Mutating an antibody Fv against ribosomal protein uS15

The target is small ribosomal subunit protein uS15 from Maridesulfovibrio salexigens: MVMTAEAKAKVIEEYQTKPGDTGSPEVQVALLTARIKYLTDHFKTHKKDFHSRTGLLKMVGQRRNILKYLKSKDVQRYRDLIARLGLRK

The starting antibody Fv is: VH: EVQLVQSGAEVKKPGESLKISCKGSGYSFIISFTGWVRQMPGKGLEWMGIIDPIDSDTRYSPSFQGQVTISADKSITTAYLQWSSLKASDTAMYYCARVAIGDGNMYVGLWGQGTLVTVSS VL: DIVMTQTPLSSPVTLGQPASISCRSSQSLLFSGGISLLSWLQQRPGQPPRLLIYEASDRDSGVPDRFSGSGAGTDFTLKISRVEAEDVGVYYCMQTYESHFTFGGGTKVEIK

This is the structural model for those sequences.
């Protein structure tokens, strides 16, 4: 499921670490979380859509890897990010 | 501080309109859903509906479809619940709640303080 | 709609003794990876609900370990190993399996 350009821009604006930032761990995790939100909601009404489930689990894995990297580089940035996103770890 | 702060108690008459608010702070409003819950006096909890504030996509529980309007203004991180014509049976406590996204799951872990709505002649 | 049925309706308990609350869903809440999409909420008198347990058995942050959840699929249990005065309130199970979330009818825990 493709997030609209407007929605993507709003997520980038909220999570950018400096103007123009589209690739920091914060932005990448936020964009993944927005996509996970869409797929999680979609799957609740389309239980037999196994492609959406596969995509959901892949994105969950990608997000975990970026968070692991951020935690290893800057624990305080990691803690701030998971708090903003409401992640349970 | 991560919190949801709701507008104050309301005393209304049948037929009047009402819009109550729920302001989120300290978390990412656009990456969460916001939900509304009714609790009638002395009764249990009832899920009313949910809104995705990024695009205003809204879903209602069947018994609330057409009875209320859920909306959001993401520029001020605020969700709303509104009635065009209140009934005495709308007398209840109304909670907003943040629905956070986990690893393919949803969690309802942050709740507002509640808004008491009293509708009487 | 997924119907959530709680028993008992009321659970008077002596301080320091265990309490046990049952919740049954009308259909399986099982999701990928063997997790069940069942939460337990606590509502103390005059307060909003508070999340205690998510995914049937995981305690939310700050929840004492005397609270434990168990079960899978359709049958779930919340246990309080030693009831304290602050545990008085109404407990609800809640499914987040489908887009229309539903609650159990509630179980009132009180000190006798």
């Amino acid at each position: 499921m493709v997030m609209t350009a407007e929605a993507k821009a709003k997520v980038i604006e909220e999570y950018q670490t400096k103007p123009g930032d589209t690739g920091s761990p914060e932005v990448q995790v936020a964009l993944l979380t927005a996509r996970i939100k869409y797929l999680t909601d979609h799957f609740k009404t389309h239980k037999k859509d196994f492609h959406s489930r596969t995509g959901l689990l892949k994105m969950v894995g990608q997000r975990r890897n970026i968070l692991k990297y951020l935690k290893s580089k800057d624990v305080q940035r990691y803690r701030d990010l998971i708090a903003r996103l409401g992640l349970r770890k | 501080e991560v919190q949801l702060v709701q507008s104050g108690a309301e005393v209304k008459k049948p037929g009047e309109s009402l819009k109550i608010s729920c302001k989120g702070s300290g978390y990412s409003f656009i990456i969460s859903f916001t939900g509304w819950v009714r609790q009638m006096p002395g009764k249990g909890l009832e899920w009313m509906g949910i809104i995705d504030p990024i695009d205003s996509d809204t879903r209602y529980s069947p018994s609330f479809q057409g009875q209320v309007t859920i909306s959001a203004d993401k520029s001020i991180t605020t969700a709303y619940l509104q009635w065009s014509s209140l009934k005495a049976s709308d007398t209840a406590m109304y909670y907003c709640a943040r629905v956070a996204i986990g690893d393919g799951n949803m969690y309802v872990g942050l709740w507002g303080q509640g808004t008491l709505v009293t509708v009487s002649s | 709609d997924i119907v959530m049925t709680q028993t008992p309706l009321s659970s008077p308990v002596t301080l320091g003794q265990p309490a046990s609350i049952s919740c049954r869903s009308s259909q399986s809440l099982l999701f990928s990876g063997g997790i069940s999409l069942l939460s337990w909420l606590q509502q103390r008198p005059g307060q909003p609900p508070r999340l205690l347990i998510y995914e049937a058995s995981d305690r939310d942050s700050g929840v004492p370990d005397r609270f434990s959840g168990s079960g899978a699929g359709t049958d779930f249990t919340l246990k309080i190993s030693r009831v304290e005065a602050e545990d008085v309130g109404v407990y609800y199970c809640m499914q987040t399996y489908e887009s229309h979330f539903t609650f159990g009818g509630g179980t009132k825990v009180e000190i006798k």

Binder residues are marked HC (heavy chain) or LC (light chain) and numbered sequentially along each chain; unmarked residues belong to the target. All structures and binding outcomes here are computer predictions, not measurements.

The site is largely helical and rich in basic residues. The first HC loop meets a hydrophobic patch around Val11, Tyr15, Ala30 and Leu85, the second faces Lys37 and Asp41, and the third reaches Ile36, Arg63 and Arg64. The LC touches Phe43, Lys44, Lys47 and Arg88. Each step mutates the parent sequence, meaning the best design so far.

1. LC Gly33, which has no stable target contact, is mutated to Asp. This likely makes the binder neither tighter nor looser than the parent sequence, which is retained. The aspartate also finds no partner, so its charge apparently goes unused.

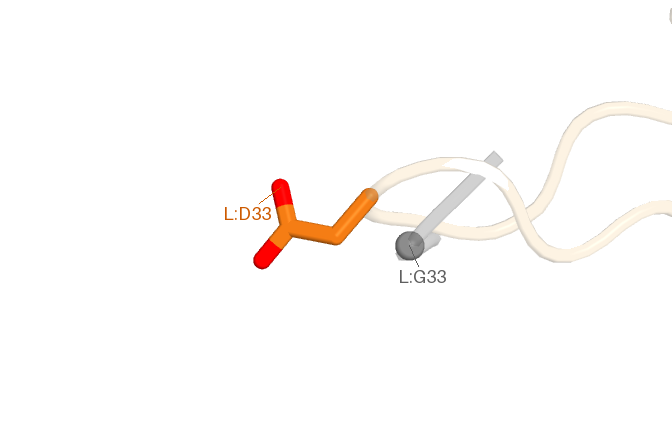
LC Gly33 to Asp, with the old residue gray and the new orange; target residues, blue in close-ups, are too distant to appear. Only one of the repeated predictions is pictured each time, with dashes for its possible hydrogen bonds; the text goes by what most predictions agree on, which may be fewer bonds.

2. HC Ile101 rests against Ile36 and Lys37. Introduce Val and the prediction is no shift in binding, so the mutation is set aside. Valine keeps both contacts and adds Thr40, suggesting that either branched side chain fits.

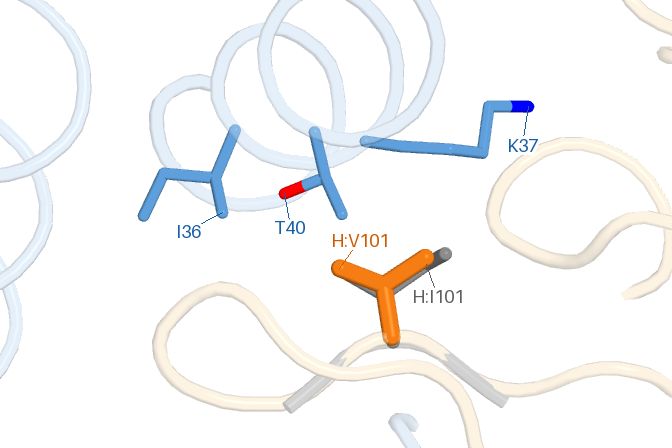
HC Ile101 to Val, beside Ile36, Lys37 and Thr40.

3. This step combines HC Ile30 to Lys, HC Ile31 to Asp and HC Ala100 to Leu. The isoleucines cover the hydrophobic patch, while the alanine grazes Gly86. The predicted outcome against the parent sequence is a large loss, and the set is rejected. No reliable pose emerges. Placing charges against a nonpolar surface is a plausible cause, though the mutations are not tested separately.

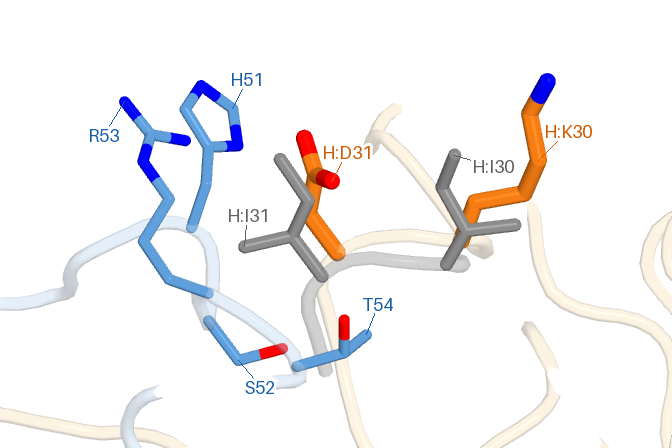
HC Ile31 to Asp and HC Ile30 to Lys, with the old binder overlaid on the new pose near His51, Ser52 and Arg53.

4. HC Tyr27 to Asp, HC Ile30 to Phe and LC Phe31 to Val replace residues that respectively brush Arg84, lie along Lys10, Val11 and Glu14, and touch Phe43. They likely make the binder far looser and are discarded. The complex cannot be modelled with confidence, so no new contacts explain the loss.

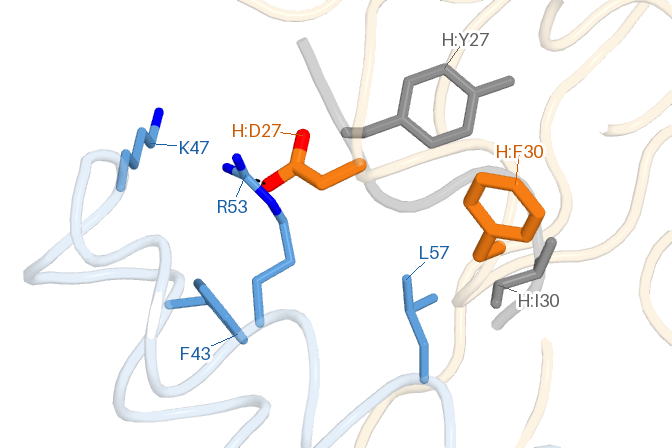
HC Ile30 to Phe and HC Tyr27 to Asp, with the old binder overlaid on the new pose near Phe43, Lys47 and Arg53.

5. HC Ile31 contacts Tyr15, Ala30, Thr33 and Leu85, LC Ile35 has no stable partner, and LC Thr96 makes a backbone hydrogen bond to Lys44. Introduce Leu, Leu and Asp, respectively, and predicted binding improves, giving a new parent sequence. HC Leu31 sits against Val11, Tyr15, Ala30 and Ala34, while LC Asp96 adds a salt bridge to Lys44. Better shape fit, charge pairing or both may be responsible.

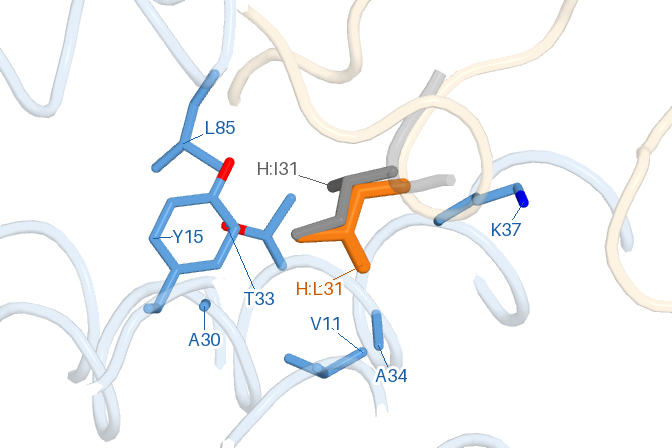
HC Ile31 to Leu, among Val11, Tyr15, Ala30, Ala34 and Leu85.

6. HC Ser32 to Thr, HC Asp57 to Lys and HC Ile101 to Val come together. The serine grazes Lys37, the aspartate lies near the like-charged Asp41, and the isoleucine contacts Ile36, Lys37 and Arg63. The computed outcome is a gain, and all three are carried forward. HC Thr32 makes a backbone hydrogen bond to Lys37, HC Val101 adds Thr40, and HC Lys57 forms a salt bridge with Asp41. Turning repulsion into attraction is an appealing explanation, although this step does not isolate it.

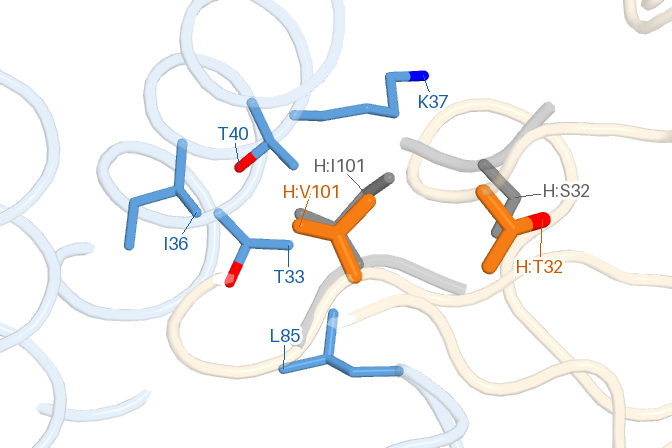
HC Ile101 to Val and HC Ser32 to Thr, near Thr33, Ile36, Lys37 and Thr40.

7. HC Val101 to Ile, LC Leu35 to Ile and LC Asp96 to Thr restore starting residues. The valine lies against Ile36, Lys37 and Thr40, the leucine has no stable contact, and the aspartate pairs with Lys44. The reversions likely make the binder looser and are dropped. The Thr40 contact and the Lys44 salt bridge disappear. Since the exchange at HC 101 is neutral in step 2, suspicion falls on the LC mutations.

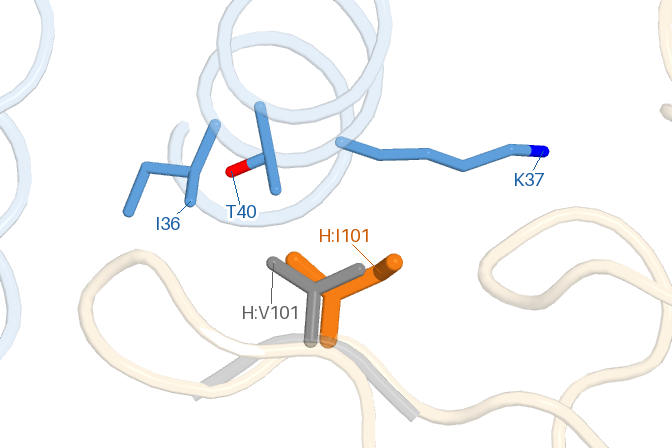
HC Val101 to Ile, beside Ile36, Lys37 and Thr40.

8. LC Phe31 now nestles against Phe43, Arg53 and Leu57. Introduce Met and the model gives a decline in binding, so phenylalanine stays. Methionine holds no lasting contact, suggesting that this surface prefers a flat, rigid ring to a flexible chain.

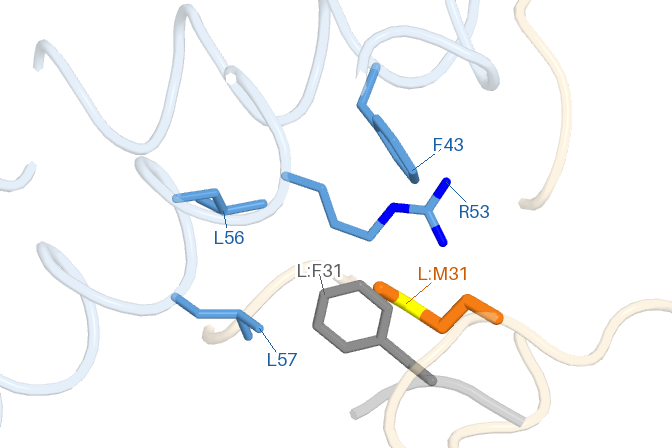
LC Phe31 to Met, with Phe43, Arg53, Leu56 and Leu57.

9. HC Asp52 to Tyr, HC Arg98 to Tyr and LC Asp60 to Gln replace charged residues. The first pairs with Lys37, the second sits near the like-charged Arg88, and the third pairs with Arg88. The predicted outcome is a large loss, leaving the parent sequence in place. The pose shifts: HC Tyr52 meets Tyr38 and the Ala34 backbone, HC Tyr98 grazes Gly86, and LC Gln60 has no partner. Losing both salt bridges probably outweighs any relief from repulsion.

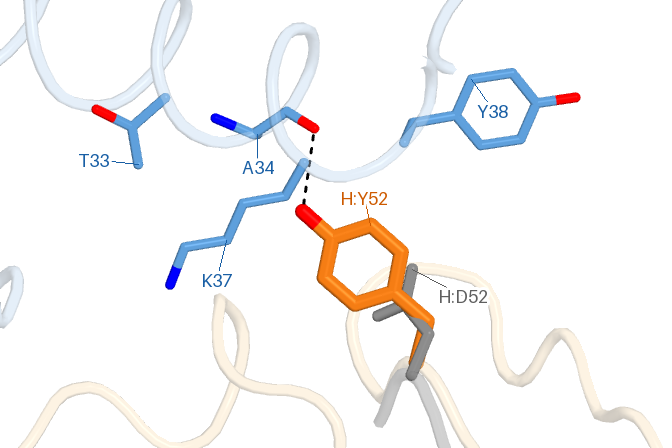
HC Asp52 to Tyr, near Ala34, Lys37 and Tyr38.

10. HC Lys57 to Asn, LC Ser32 to Trp and LC Leu37 to Trp alter residues that respectively pair with Asp41, touch Leu57 and brush Lys44. They likely make the binder looser and are not kept. HC Asn57 scarcely reaches Asp41, and LC Trp37 has no stable contact. LC Trp32 does meet Phe43, Arg53 and Leu56, but this packing may not repay the lost salt bridge or the cost of accommodating bulky rings.

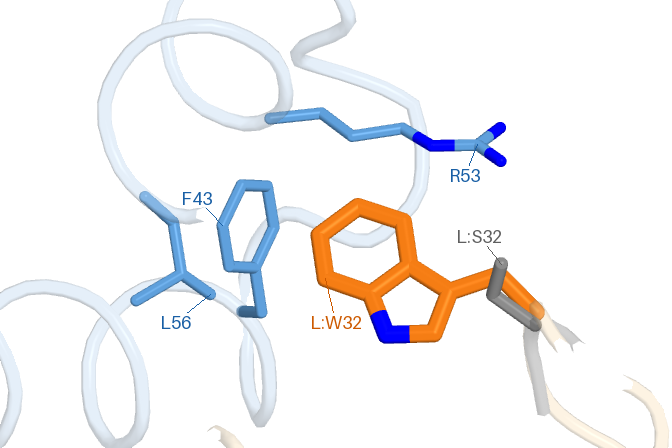
LC Ser32 to Trp, with the old binder overlaid on the new pose near Phe43, Arg53 and Leu56.

11. HC Thr32 and HC Asp52 both engage Lys37, and HC Tyr107 lies against Leu87 and Arg88. Introduce Ser, Asn and Ile, respectively, and no shift in binding is expected; the parent sequence stands. HC Ser32 keeps the backbone hydrogen bond, HC Asn52 replaces the salt bridge with a hydrogen bond, and HC Ile107 retains Arg88. A neutral polar partner thus seems adequate for Lys37.

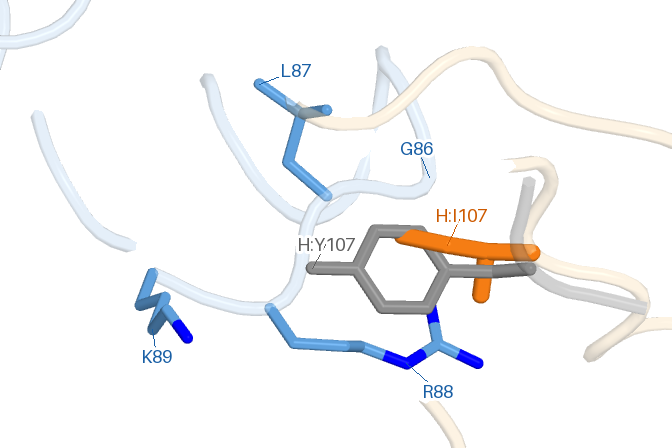
HC Tyr107 to Ile, beside Gly86, Leu87, Arg88 and Lys89.

12. LC Phe31, the ring against Phe43, Arg53 and Leu57, is mutated to Ile. Compared with the parent sequence, the predicted outcome is a slight loss, and the mutation is dropped. Like methionine, isoleucine makes no stable contact, so hydrophobicity alone appears insufficient here.

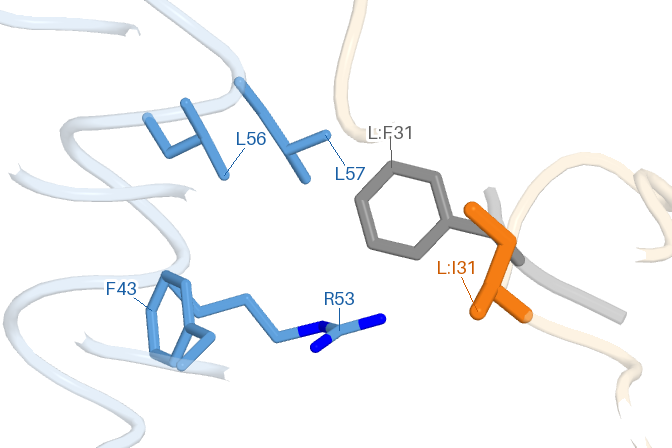
LC Phe31 to Ile, with Phe43, Arg53, Leu56 and Leu57.

13. HC Phe33 to Val shrinks a side chain that touches Lys37 and Asp41. It likely makes the binder slightly tighter and enters the parent sequence. Valine touches only Lys37, while HC Asp52 gains packing against Lys37 and HC Arg59 against Asp41, perhaps because these charged neighbors have more room. LC Asp96 loses its salt bridge to Lys44, so that pairing appears dispensable here.

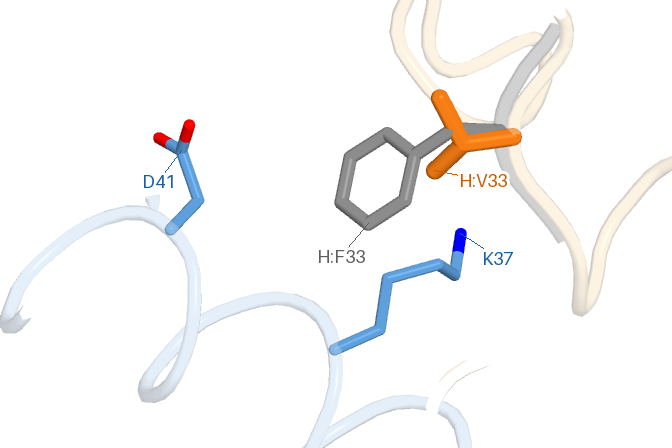
HC Phe33 to Val, beside Lys37 and Asp41.

14. LC Ser99 touches Lys44. Introduce His and computed binding does not shift, so serine is retained. Histidine also reaches Thr45, but HC Arg59 loses packing against Asp41 and Thr45, which may cancel any benefit.

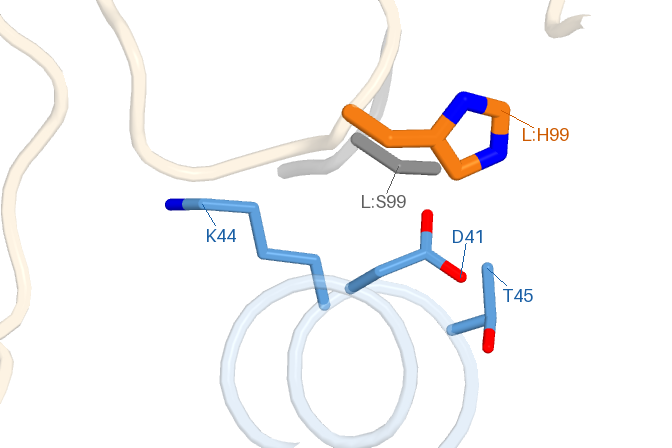
LC Ser99 to His, near Asp41, Lys44 and Thr45.

15. LC Tyr54, a framework residue resting on Arg88, is mutated to Asp. The predicted outcome is a wash, and the parent sequence is unchanged. Aspartate forms a salt bridge with Arg88, apparently an even trade for aromatic packing, perhaps because charged groups must shed water to pair.

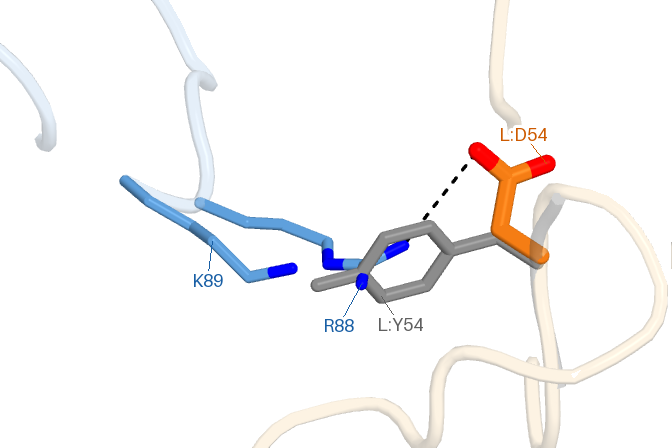
LC Tyr54 to Asp, beside Arg88 and Lys89.

16. LC Glu55 to Gln neutralizes a residue that only skims Lys89. This likely leaves the binder neither tighter nor looser and is not adopted. Glutamine has no stable contact, suggesting that the original charge contributes little.

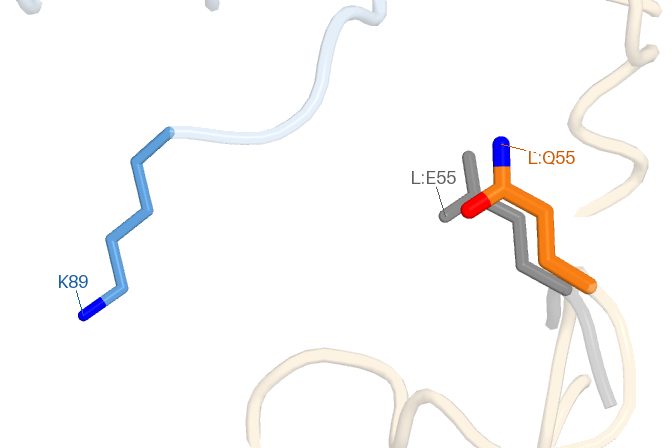
LC Glu55 to Gln, near Lys89.

17. HC Val101 contacts Ile36, Lys37 and Thr40, and its backbone bonds to Arg63. Introduce Ile alone and the prediction is no shift in binding, so valine stays. Isoleucine keeps all of these except Thr40. This agrees with step 2 and supports tracing the loss in step 7 to the LC pair.

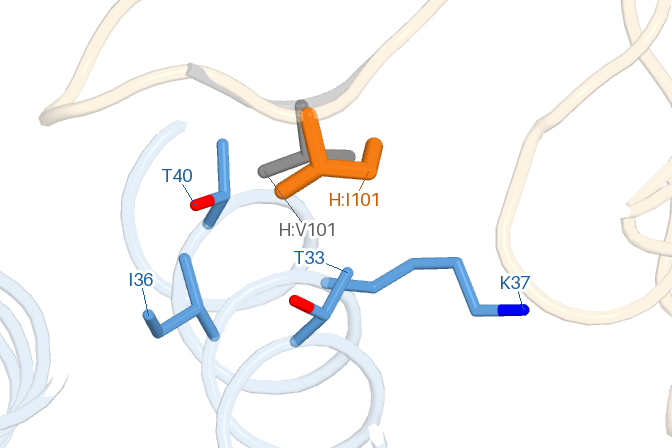
HC Val101 to Ile, with Thr33, Ile36, Lys37 and Thr40.

18. HC Leu31 to Ile, HC Val33 to Trp and LC Ser32 to Asp change residues that respectively fill the hydrophobic patch, touch Lys37, and graze Arg53 and Leu57. The computed outcome is a slight loss, and the set is rejected. HC Ile31 gives up Tyr15 and Ala30 while gaining Thr33, HC Trp33 touches only Lys37, and LC Asp32 meets Leu57. HC Arg59 loses its packing against Asp41, consistent with crowding at HC 33, though no single mutation can be blamed.

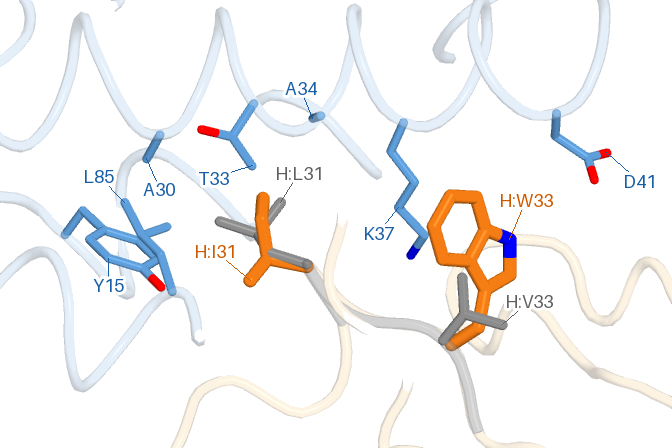
HC Leu31 to Ile and HC Val33 to Trp, near Tyr15, Ala30, Lys37 and Asp41.

The best design is the product of step 13, predicted to bind far better than the starting Fv. It carries HC Leu31, HC Thr32, HC Val33, HC Lys57, HC Val101, LC Leu35 and LC Asp96.

Its sequence is: VH: EVQLVQSGAEVKKPGESLKISCKGSGYSFILTVTGWVRQMPGKGLEWMGIIDPIDSKTRYSPSFQGQVTISADKSITTAYLQWSSLKASDTAMYYCARVAVGDGNMYVGLWGQGTLVTVSS VL: DIVMTQTPLSSPVTLGQPASISCRSSQSLLFSGGLSLLSWLQQRPGQPPRLLIYEASDRDSGVPDRFSGSGAGTDFTLKISRVEAEDVGVYYCMQDYESHFTFGGGTKVEIK

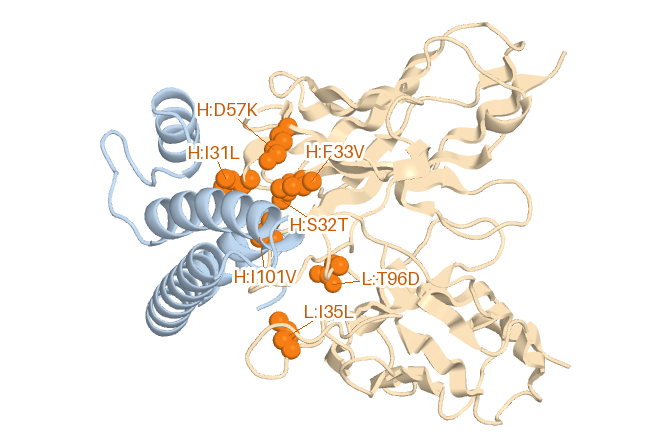
The final complex, with the target pale blue, the binder pale orange and side chains that differ from the start as orange spheres.

For this target, the predictions favor nonpolar anchors set among complementary charges. Aliphatic side chains at HC 30 and HC 31 cover the patch around Val11 and Tyr15, and phenylalanine at LC 31 meets Phe43 and Leu57. Valine is slightly preferred to phenylalanine at HC 33, while valine and isoleucine serve about equally at HC 101.

The favored polar arrangement places Asp or Asn at HC 52 for Lys37 and basic residues at HC 57 and HC 59 for Asp41. Aspartates at LC 60 and LC 96 face Arg88 and Lys44, and HC Asp103 pairs with Arg63 and Arg64. These preferences are less certain, since they rest on grouped mutations or, for HC 59 and HC 103, on modelled contacts alone.

The predictions argue against removing the ring at LC 31, and against combinations that put charges on the hydrophobic patch or strip the partners from Lys37, Asp41 and Arg88. Changing charge where the binder hardly reaches the target, as at LC 33 and LC 55, brings no expected benefit.